Q: What are the target and the starting antibody? Here are their sequences.

Target, peptide deformylase from candidate-phyla bacteria: MNCILKWRRIMKIREYPDPVLRIESEEVTRYDKSLKNIIRQMINAMKFKEGIGLAANQIGITERIMVLDFNGKPMELINPEITGKSKEKEFQFESCLSCPDFSASMKRFIGIDVEFINVSGNKKKMHLEGIFARVFQHELDHLNGILIIDYAPNRERFNYNLYITKENKYDRD

Starting antibody Fv: VH: QVQLVQSGAEVKKPGASVKVSCKAFGYTFTQDYFHWVRQAPGQGLEWVGWINLDRGRKNYAQKFQGRVTMTRDTSISTAYMELSRLRSDDTAVYYCARTEGPQGTFDIWGQGTMVTVSS VL: DIQMTQSPSSVSASVGDRVTIACRASESDYYYVNWYQQRPGKAPQLLIYASTRRASGVPSRFSGSGSGTDFTLTINSLQPEDFATYYCQQGSFLGYTFGGGTKLEIK

In silico complex, binder last:
Amino acid sequence: MNCILKWRRIMKIREYPDPVLRIESEEVTRYDKSLKNIIRQMINAMKFKEGIGLAANQIGITERIMVLDFNGKPMELINPEITGKSKEKEFQFESCLSCPDFSASMKRFIGIDVEFINVSGNKKKMHLEGIFARVFQHELDHLNGILIIDYAPNRERFNYNLYITKENKYDRD
Amino acid sequence: QVQLVQSGAEVKKPGASVKVSCKAFGYTFTQDYFHWVRQAPGQGLEWVGWINLDRGRKNYAQKFQGRVTMTRDTSISTAYMELSRLRSDDTAVYYCARTEGPQGTFDIWGQGTMVTVSS
Amino acid sequence: DIQMTQSPSSVSASVGDRVTIACRASESDYYYVNWYQQRPGKAPQLLIYASTRRASGVPSRFSGSGSGTDFTLTINSLQPEDFATYYCQQGSFLGYTFGGGTKLEIK
Repeated sequence: MNCILKWRRIMKIREYPDPVLRIESEEVTRYDKSLKNIIRQMINAMKFKEGIGLAANQIGITERIMVLDFNGKPMELINPEITGKSKEKEFQFESCLSCPDFSASMKRFIGIDVEFINVSGNKKKMHLEGIFARVFQHELDHLNGILIIDYAPNRERFNYNLYITKENKYDRD
Repeated sequence: QVQLVQSGAEVKKPGASVKVSCKAFGYTFTQDYFHWVRQAPGQGLEWVGWINLDRGRKNYAQKFQGRVTMTRDTSISTAYMELSRLRSDDTAVYYCARTEGPQGTFDIWGQGTMVTVSS
Repeated sequence: DIQMTQSPSSVSASVGDRVTIACRASESDYYYVNWYQQRPGKAPQLLIYASTRRASGVPSRFSGSGSGTDFTLTINSLQPEDFATYYCQQGSFLGYTFGGGTKLEIK
């Protein structure tokens, strides 16, 4: 295990209240080796933490890039946007690598149409349903500086701030 | 397929402590949460607390604050619950259960550990 | 703290009957409920999650419904294996709460 980490650099997931999580990410205007390297780092970080989605600002990169895990197949979405939404929404619990131990009941569209650019610079269109629609909306919020804690009732947000402050006093378990 | 196997039954006197273990077999996820849920004879289910496997973060029900300690050893995929200053009303079956992430769906349960506290 | 009130505490029914079990949360902050089935001497098993979704392998005669503070588990056409105790549950990082349970007994 330790030898493998020497050949794979795993970027640290930034955690609430890190200010980088509040920065609106900038549009990507280049499609080169540096972009490919960022995407590789994002996929590695997502897989290492066993997440199903990751936004670039969660590893400190303020560009409009997300990665999603489609049943074990990672996919990059550059400059993603929603172009269509279902009428129906559904509440489900969401968790976030950047909000440790926190879950929030989140009302999301059950289906969305999306557009994005792949790593090769090609424009793509997809329809997403269910969990994939939910994760896309979650990661898009990250790119806009929005966290699931922002949707929590004031009392729950206050309690989480107390909780995370206490845990940050322990530098190890 | 993941299985949770708990340590054997314990008989303790009031004022003593007990430590129950819960070992996961199969693939373990770093974001898994191990919960402890107890059930007194003929009674319902009562949540005791959780511990996160990755960083060992924990949260305890207020009723047990100050008396319960949860720990884990990631090298052997084992979670522990220690309950101190035992009372006769702590007599119960103590279950460990798993959630994926902090969500509250207990999809995998251990077999339970009977802890009897008698004077 | 959230409290879960479950009713009835017990019910006697016959094979083939339809049974409804109610669960009421003291607050509406959590939105969803999970349901568990516990057979005597066994650990609980997940039955319904997210208020309405059946866990893997759960027969279609089990259904969940409700929103806000009021939730219902319905068992259509009871089978002999359905005689068990049922628990509702909510929770968050702050803690988890179970209802008091409903014991379903054969008449």

Where do they meet?

A: The structures and binding changes here are computed predictions, not laboratory measurements. Numbering runs sequentially along each chain. Target D101 sits in a loop, held by heavy-chain Y33, W50 and R57. Light-chain Y32 lies against a target strand at F91, Q92 and F93, while light-chain F93 meets a target helix at N159, Y160 and Y163.

Q: The first round is heavy-chain F29M/G56L. What happens?

A: F29 in CDR-H1 has no stable contact, and G56 in CDR-H2 grazes target D173. The pair is predicted to be neutral, so the start remains the current lead. M29 rests on target E50 and L56 brushes target D171 and D173, but light-chain Y32 loses its hold on target F91. Gains and losses may cancel.

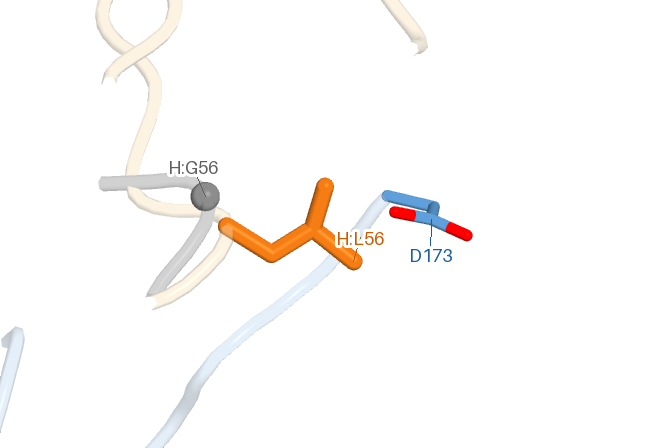
Heavy-chain G56L near target D173, with the old residue gray, the new one orange and the target blue. Throughout, dashed lines are the polar contacts of just the one model drawn; the text goes by what most predictions agree on, which may be fewer bonds.

Q: What about heavy-chain R57W?

A: R57 in CDR-H2 lies against target D101 and forms a salt bridge with it. Computed binding goes down sharply, and the swap is dropped. The variant cannot be placed reliably, but a likely cause is that tryptophan offers the carboxylate no positive charge.

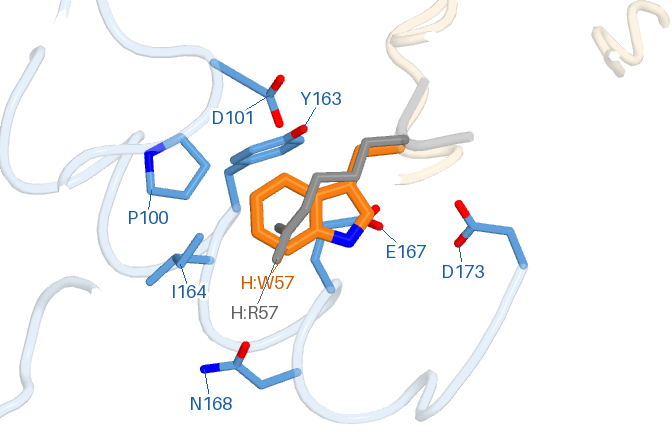
Heavy-chain R57W overlaid on the earlier pose, with target residues including D101, Y163 and E167.

Q: And heavy-chain Y33F with light-chain Y30L?

A: Y33 in CDR-H1 presses against target D101 and hydrogen-bonds to it, while Y30 in CDR-L1 skims target F93 and S105. This pair scores far below the current lead and is discarded. No dependable pose emerges. Losing the hydroxyl that bonds to D101 is a plausible cause, though the round cannot separate the swaps.

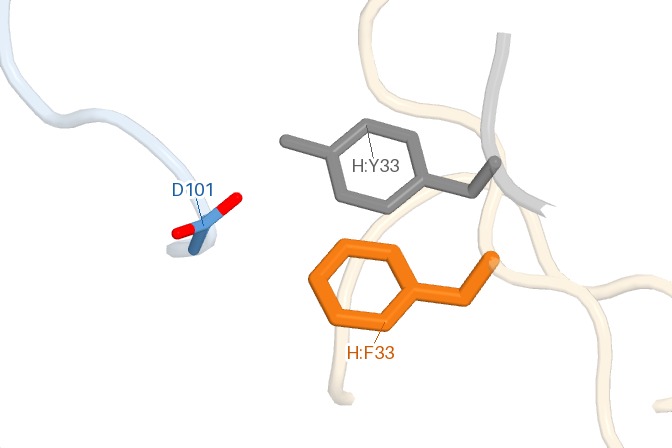
Heavy-chain Y33F beside target D101.

Q: What does light-chain Y30M do alone?

A: It replaces that same tyrosine at the edge of target F93 and S105. The swap is predicted to be harmless, but is not kept. Methionine finds no lasting contact, suggesting that the ring contributes little.

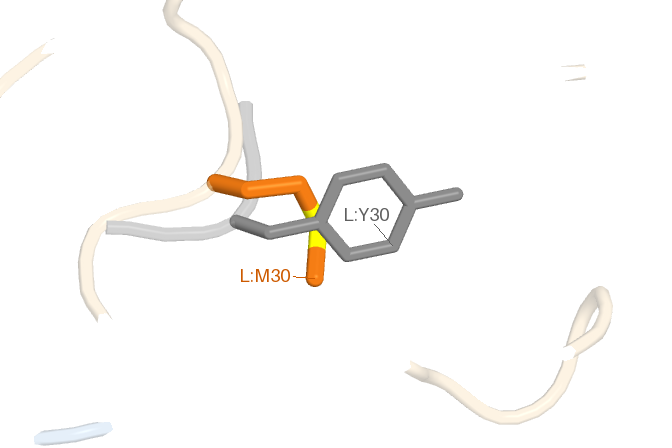
Light-chain Y30M, with the old binder overlaid on the new pose.

Q: And light-chain Y30N?

A: Again, the tyrosine's glancing contacts are at stake. This swap is predicted to improve binding and gives the new current lead. N30 has no consistent target partner, but neighbouring light-chain Y31 gains a hydrogen bond to target E156. A small polar residue may let the loop settle in a way that methionine does not.

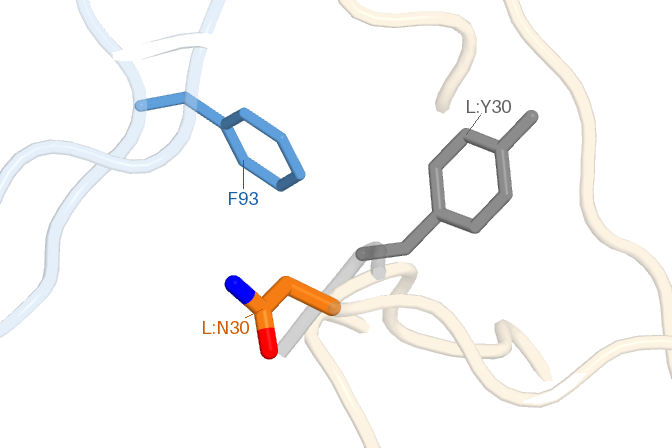
Light-chain Y30N near target F93.

Q: How does heavy-chain R57M fare?

A: The arginine still pairs with target D101. Replacing it is predicted to be strongly deleterious, so R57 stays. The variant's pose is uncertain. Methionine is long and flexible but uncharged, so together with the tryptophan result this points to a need for the charge.

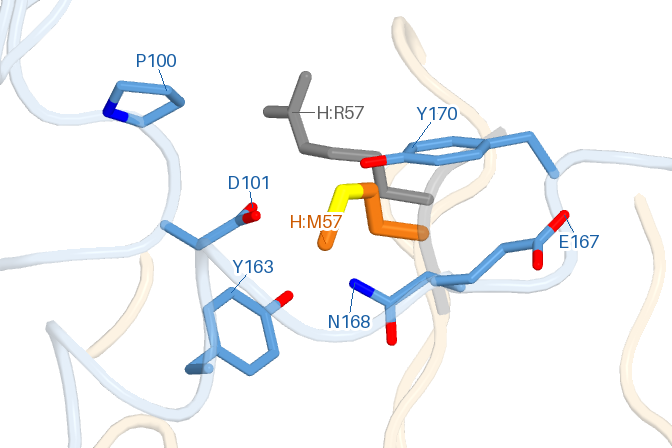
Heavy-chain R57M among target residues including D101, Y163 and E167.

Q: What about heavy-chain K58T?

A: K58 in CDR-H2 has no persistent contact with the target. Computed binding goes up, and the swap joins the current lead. T58 only grazes target Y163, but heavy-chain N52 gains a hydrogen bond to target D101. The benefit is probably indirect, with the branched threonine perhaps adjusting how CDR-H2 sits.

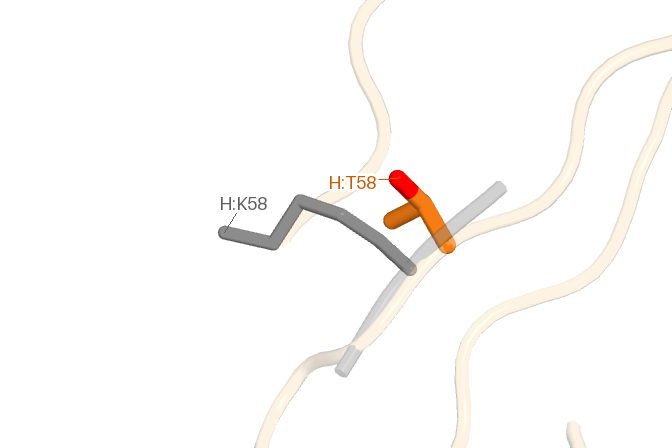
The heavy-chain K58T swap.

Q: And heavy-chain Q31K?

A: Q31 in CDR-H1 lightly touches target K49 and E50. The variant scores level with the current lead and is left behind. Lysine remains just as peripheral. Light-chain L94 gains packing on target R155 and E156, possibly offsetting lost bonds from heavy-chain T30 and D54 to target E50 and K49.

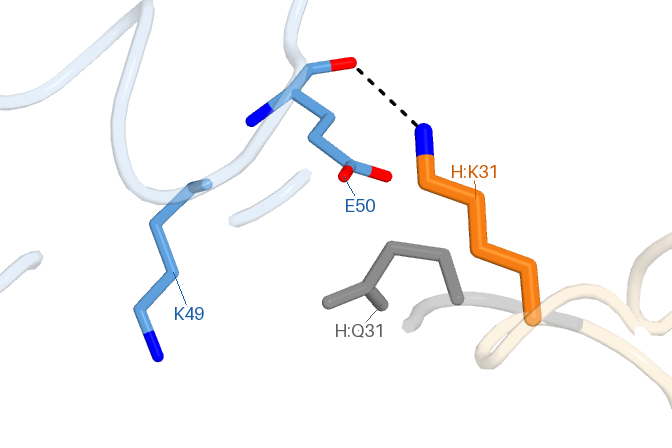
Heavy-chain Q31K beside target K49 and E50.

Q: What comes of light-chain Y31N/L94Y?

A: Y31 in CDR-L1 leans on target E156 and hydrogen-bonds to it, while L94 in CDR-L3 rests on target N159. The pair is predicted to impair binding severely and is dropped. N31 makes no stable contact, Y94 still meets N159, and heavy-chain contacts with target E50 thin out. Asparagine may be too short to reach E156, or tyrosine too bulky beside the helix; neither swap can be blamed alone.

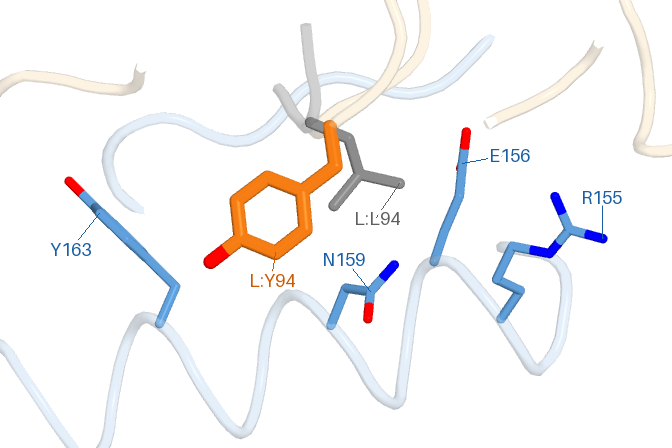
Light-chain L94Y with target R155, E156, N159 and Y163.

Q: What about light-chain Y31R by itself?

A: This also removes the tyrosine bonded to target E156. Computed binding is essentially unchanged, and the current lead keeps Y31. Arginine forms a salt bridge with E156 and lies against target F93. A long side chain that still engages the carboxylate can apparently stand in for tyrosine.

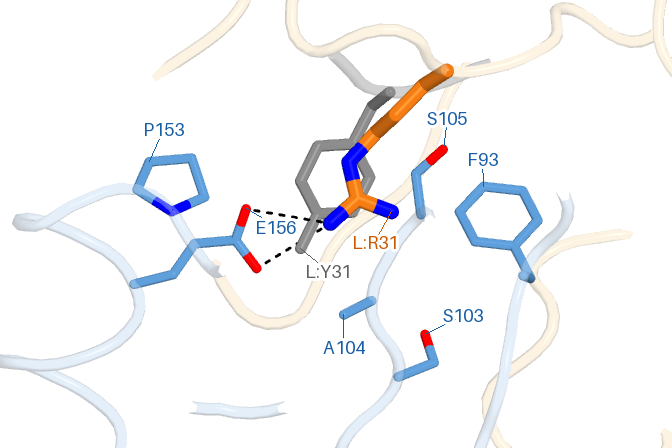
Light-chain Y31R with target residues including F93, S105 and E156.

Q: How does light-chain Y32L compare?

A: In the current lead, Y32 in CDR-L1 packs against target F93. The swap is predicted to be beneficial and is carried forward. Leucine contacts target F91, Q92 and F93, while light-chain L94 gains target R155 and E156. The smaller hydrophobic side chain may fit the strand more snugly, outweighing losses such as the salt bridge from heavy-chain D54 to target K49.

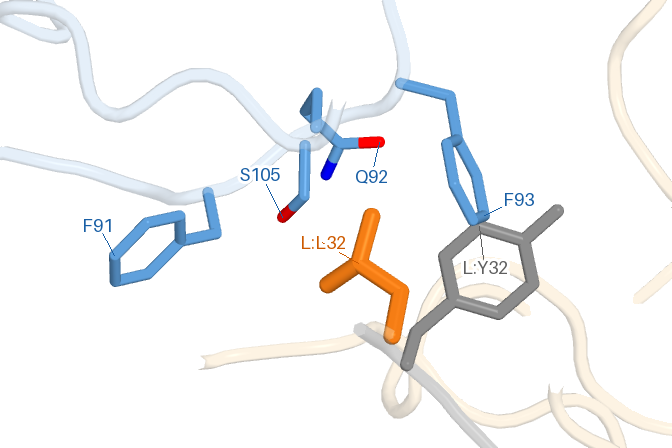
Light-chain Y32L with target F91, Q92, F93 and S105.

Q: And heavy-chain Q103Y with light-chain F93N?

A: Q103 in CDR-H3 contacts target F93 and S103. Light-chain F93 in CDR-L3 nestles among target F102, N159, Y160 and Y163. The combination is predicted to be very harmful and is not kept. Y103 retains the same partners. N93 makes hydrogen bonds to target S103, E156 and N159, but loses target Y160 and Y163. Polar bonds may be poor compensation for burying an aromatic ring, although the heavy-chain swap could also contribute.

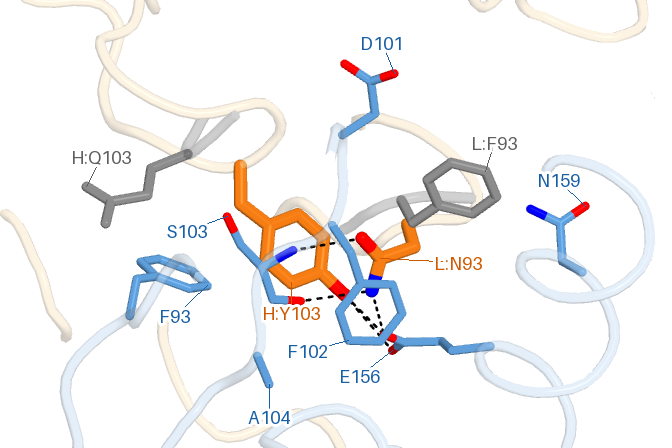
Light-chain F93N and heavy-chain Q103Y, with target residues including F93, F102, S103, E156 and N159.

Q: What does light-chain N30S do?

A: N30 now just brushes target S105. Serine is predicted to be neutral, so asparagine stays. S30 skims target F93 and S105, consistent with a position that suits small polar residues without needing a particular contact.

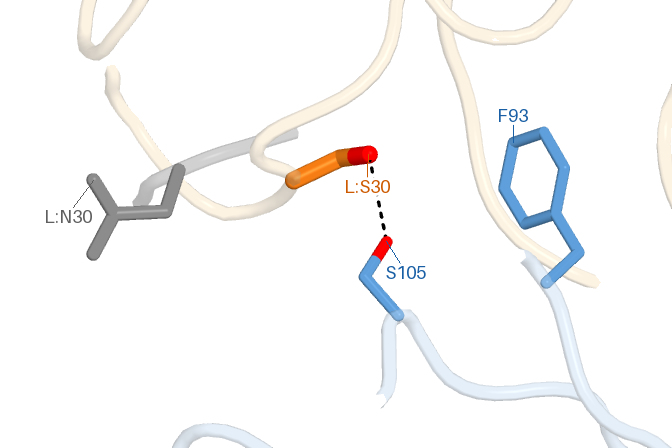
Light-chain N30S near target F93 and S105, with the old binder overlaid on the new pose.

Q: What about heavy-chain G104P with light-chain S92T?

A: G104 in CDR-H3 has no regular target partner, and S92 in CDR-L3 sits against target E156. The pair scores above the current lead and is adopted. P104 packs against target F93, while T92 eases away from E156. Light-chain A50 also reaches target F93, and heavy-chain Y33 adds a hydrogen bond to the backbone of target D101. Proline may both stiffen its loop and add nonpolar surface, but neither swap is tested alone.

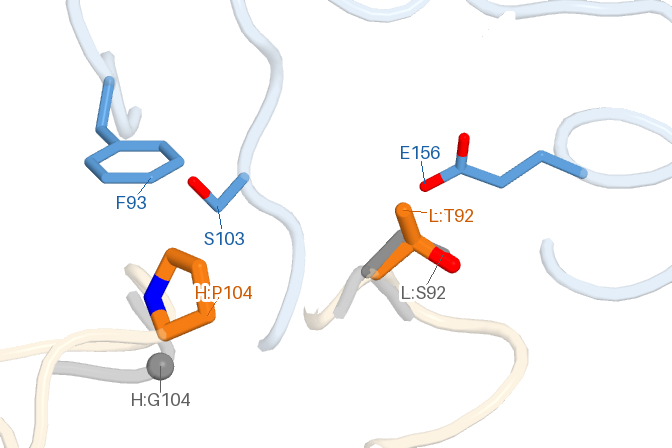
Light-chain S92T and heavy-chain G104P with target F93, S103 and E156.

Q: Which design comes out best overall?

A: The one carrying heavy-chain K58T/G104P and light-chain Y30N/Y32L/S92T. It scores far above the start, and its interface is predicted with confidence.

Final sequence: VH: QVQLVQSGAEVKKPGASVKVSCKAFGYTFTQDYFHWVRQAPGQGLEWVGWINLDRGRTNYAQKFQGRVTMTRDTSISTAYMELSRLRSDDTAVYYCARTEGPQPTFDIWGQGTMVTVSS VL: DIQMTQSPSSVSASVGDRVTIACRASESDNYLVNWYQQRPGKAPQLLIYASTRRASGVPSRFSGSGSGTDFTLTINSLQPEDFATYYCQQGTFLGYTFGGGTKLEIK

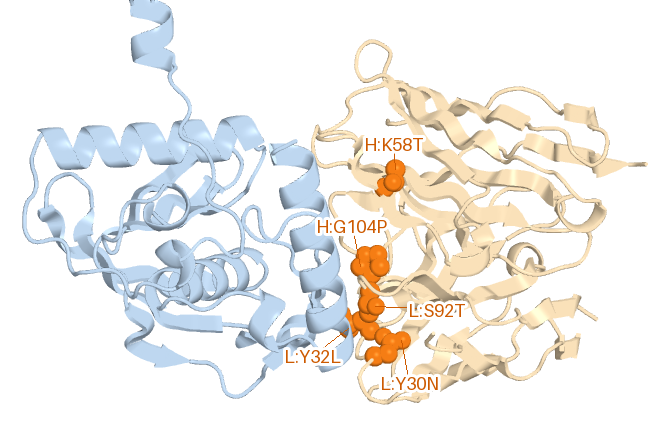
The whole final complex, with the target pale blue, the binder pale orange and side chains that differ from the start as orange spheres.

Q: So what does this target want from a binder?

A: The predictions favor surrounding target D101 with positive charge and hydrogen-bond donors. Heavy-chain R57 supplies the charge, finally pairing with target E167 and D171 too, while heavy-chain Y33 and N52 donate bonds and heavy-chain W50 and P102 provide packing.

They also favor compact nonpolar side chains around target F93, as with light-chain L32 and probably heavy-chain P104. Along the target helix, they point to an aromatic ring at light-chain 93 and a residue at light-chain 31 long enough to bond with target E156. Just outside the main contacts, a small polar residue at light-chain 30 and threonine at heavy-chain 58 seem to help their neighbours engage.

The clearest thing to avoid is an uncharged hydrophobic residue at heavy-chain 57. On the less certain evidence of paired swaps, the predictions also discourage removing the hydroxyl of heavy-chain Y33 or shortening light-chain Y31 or F93 to asparagine.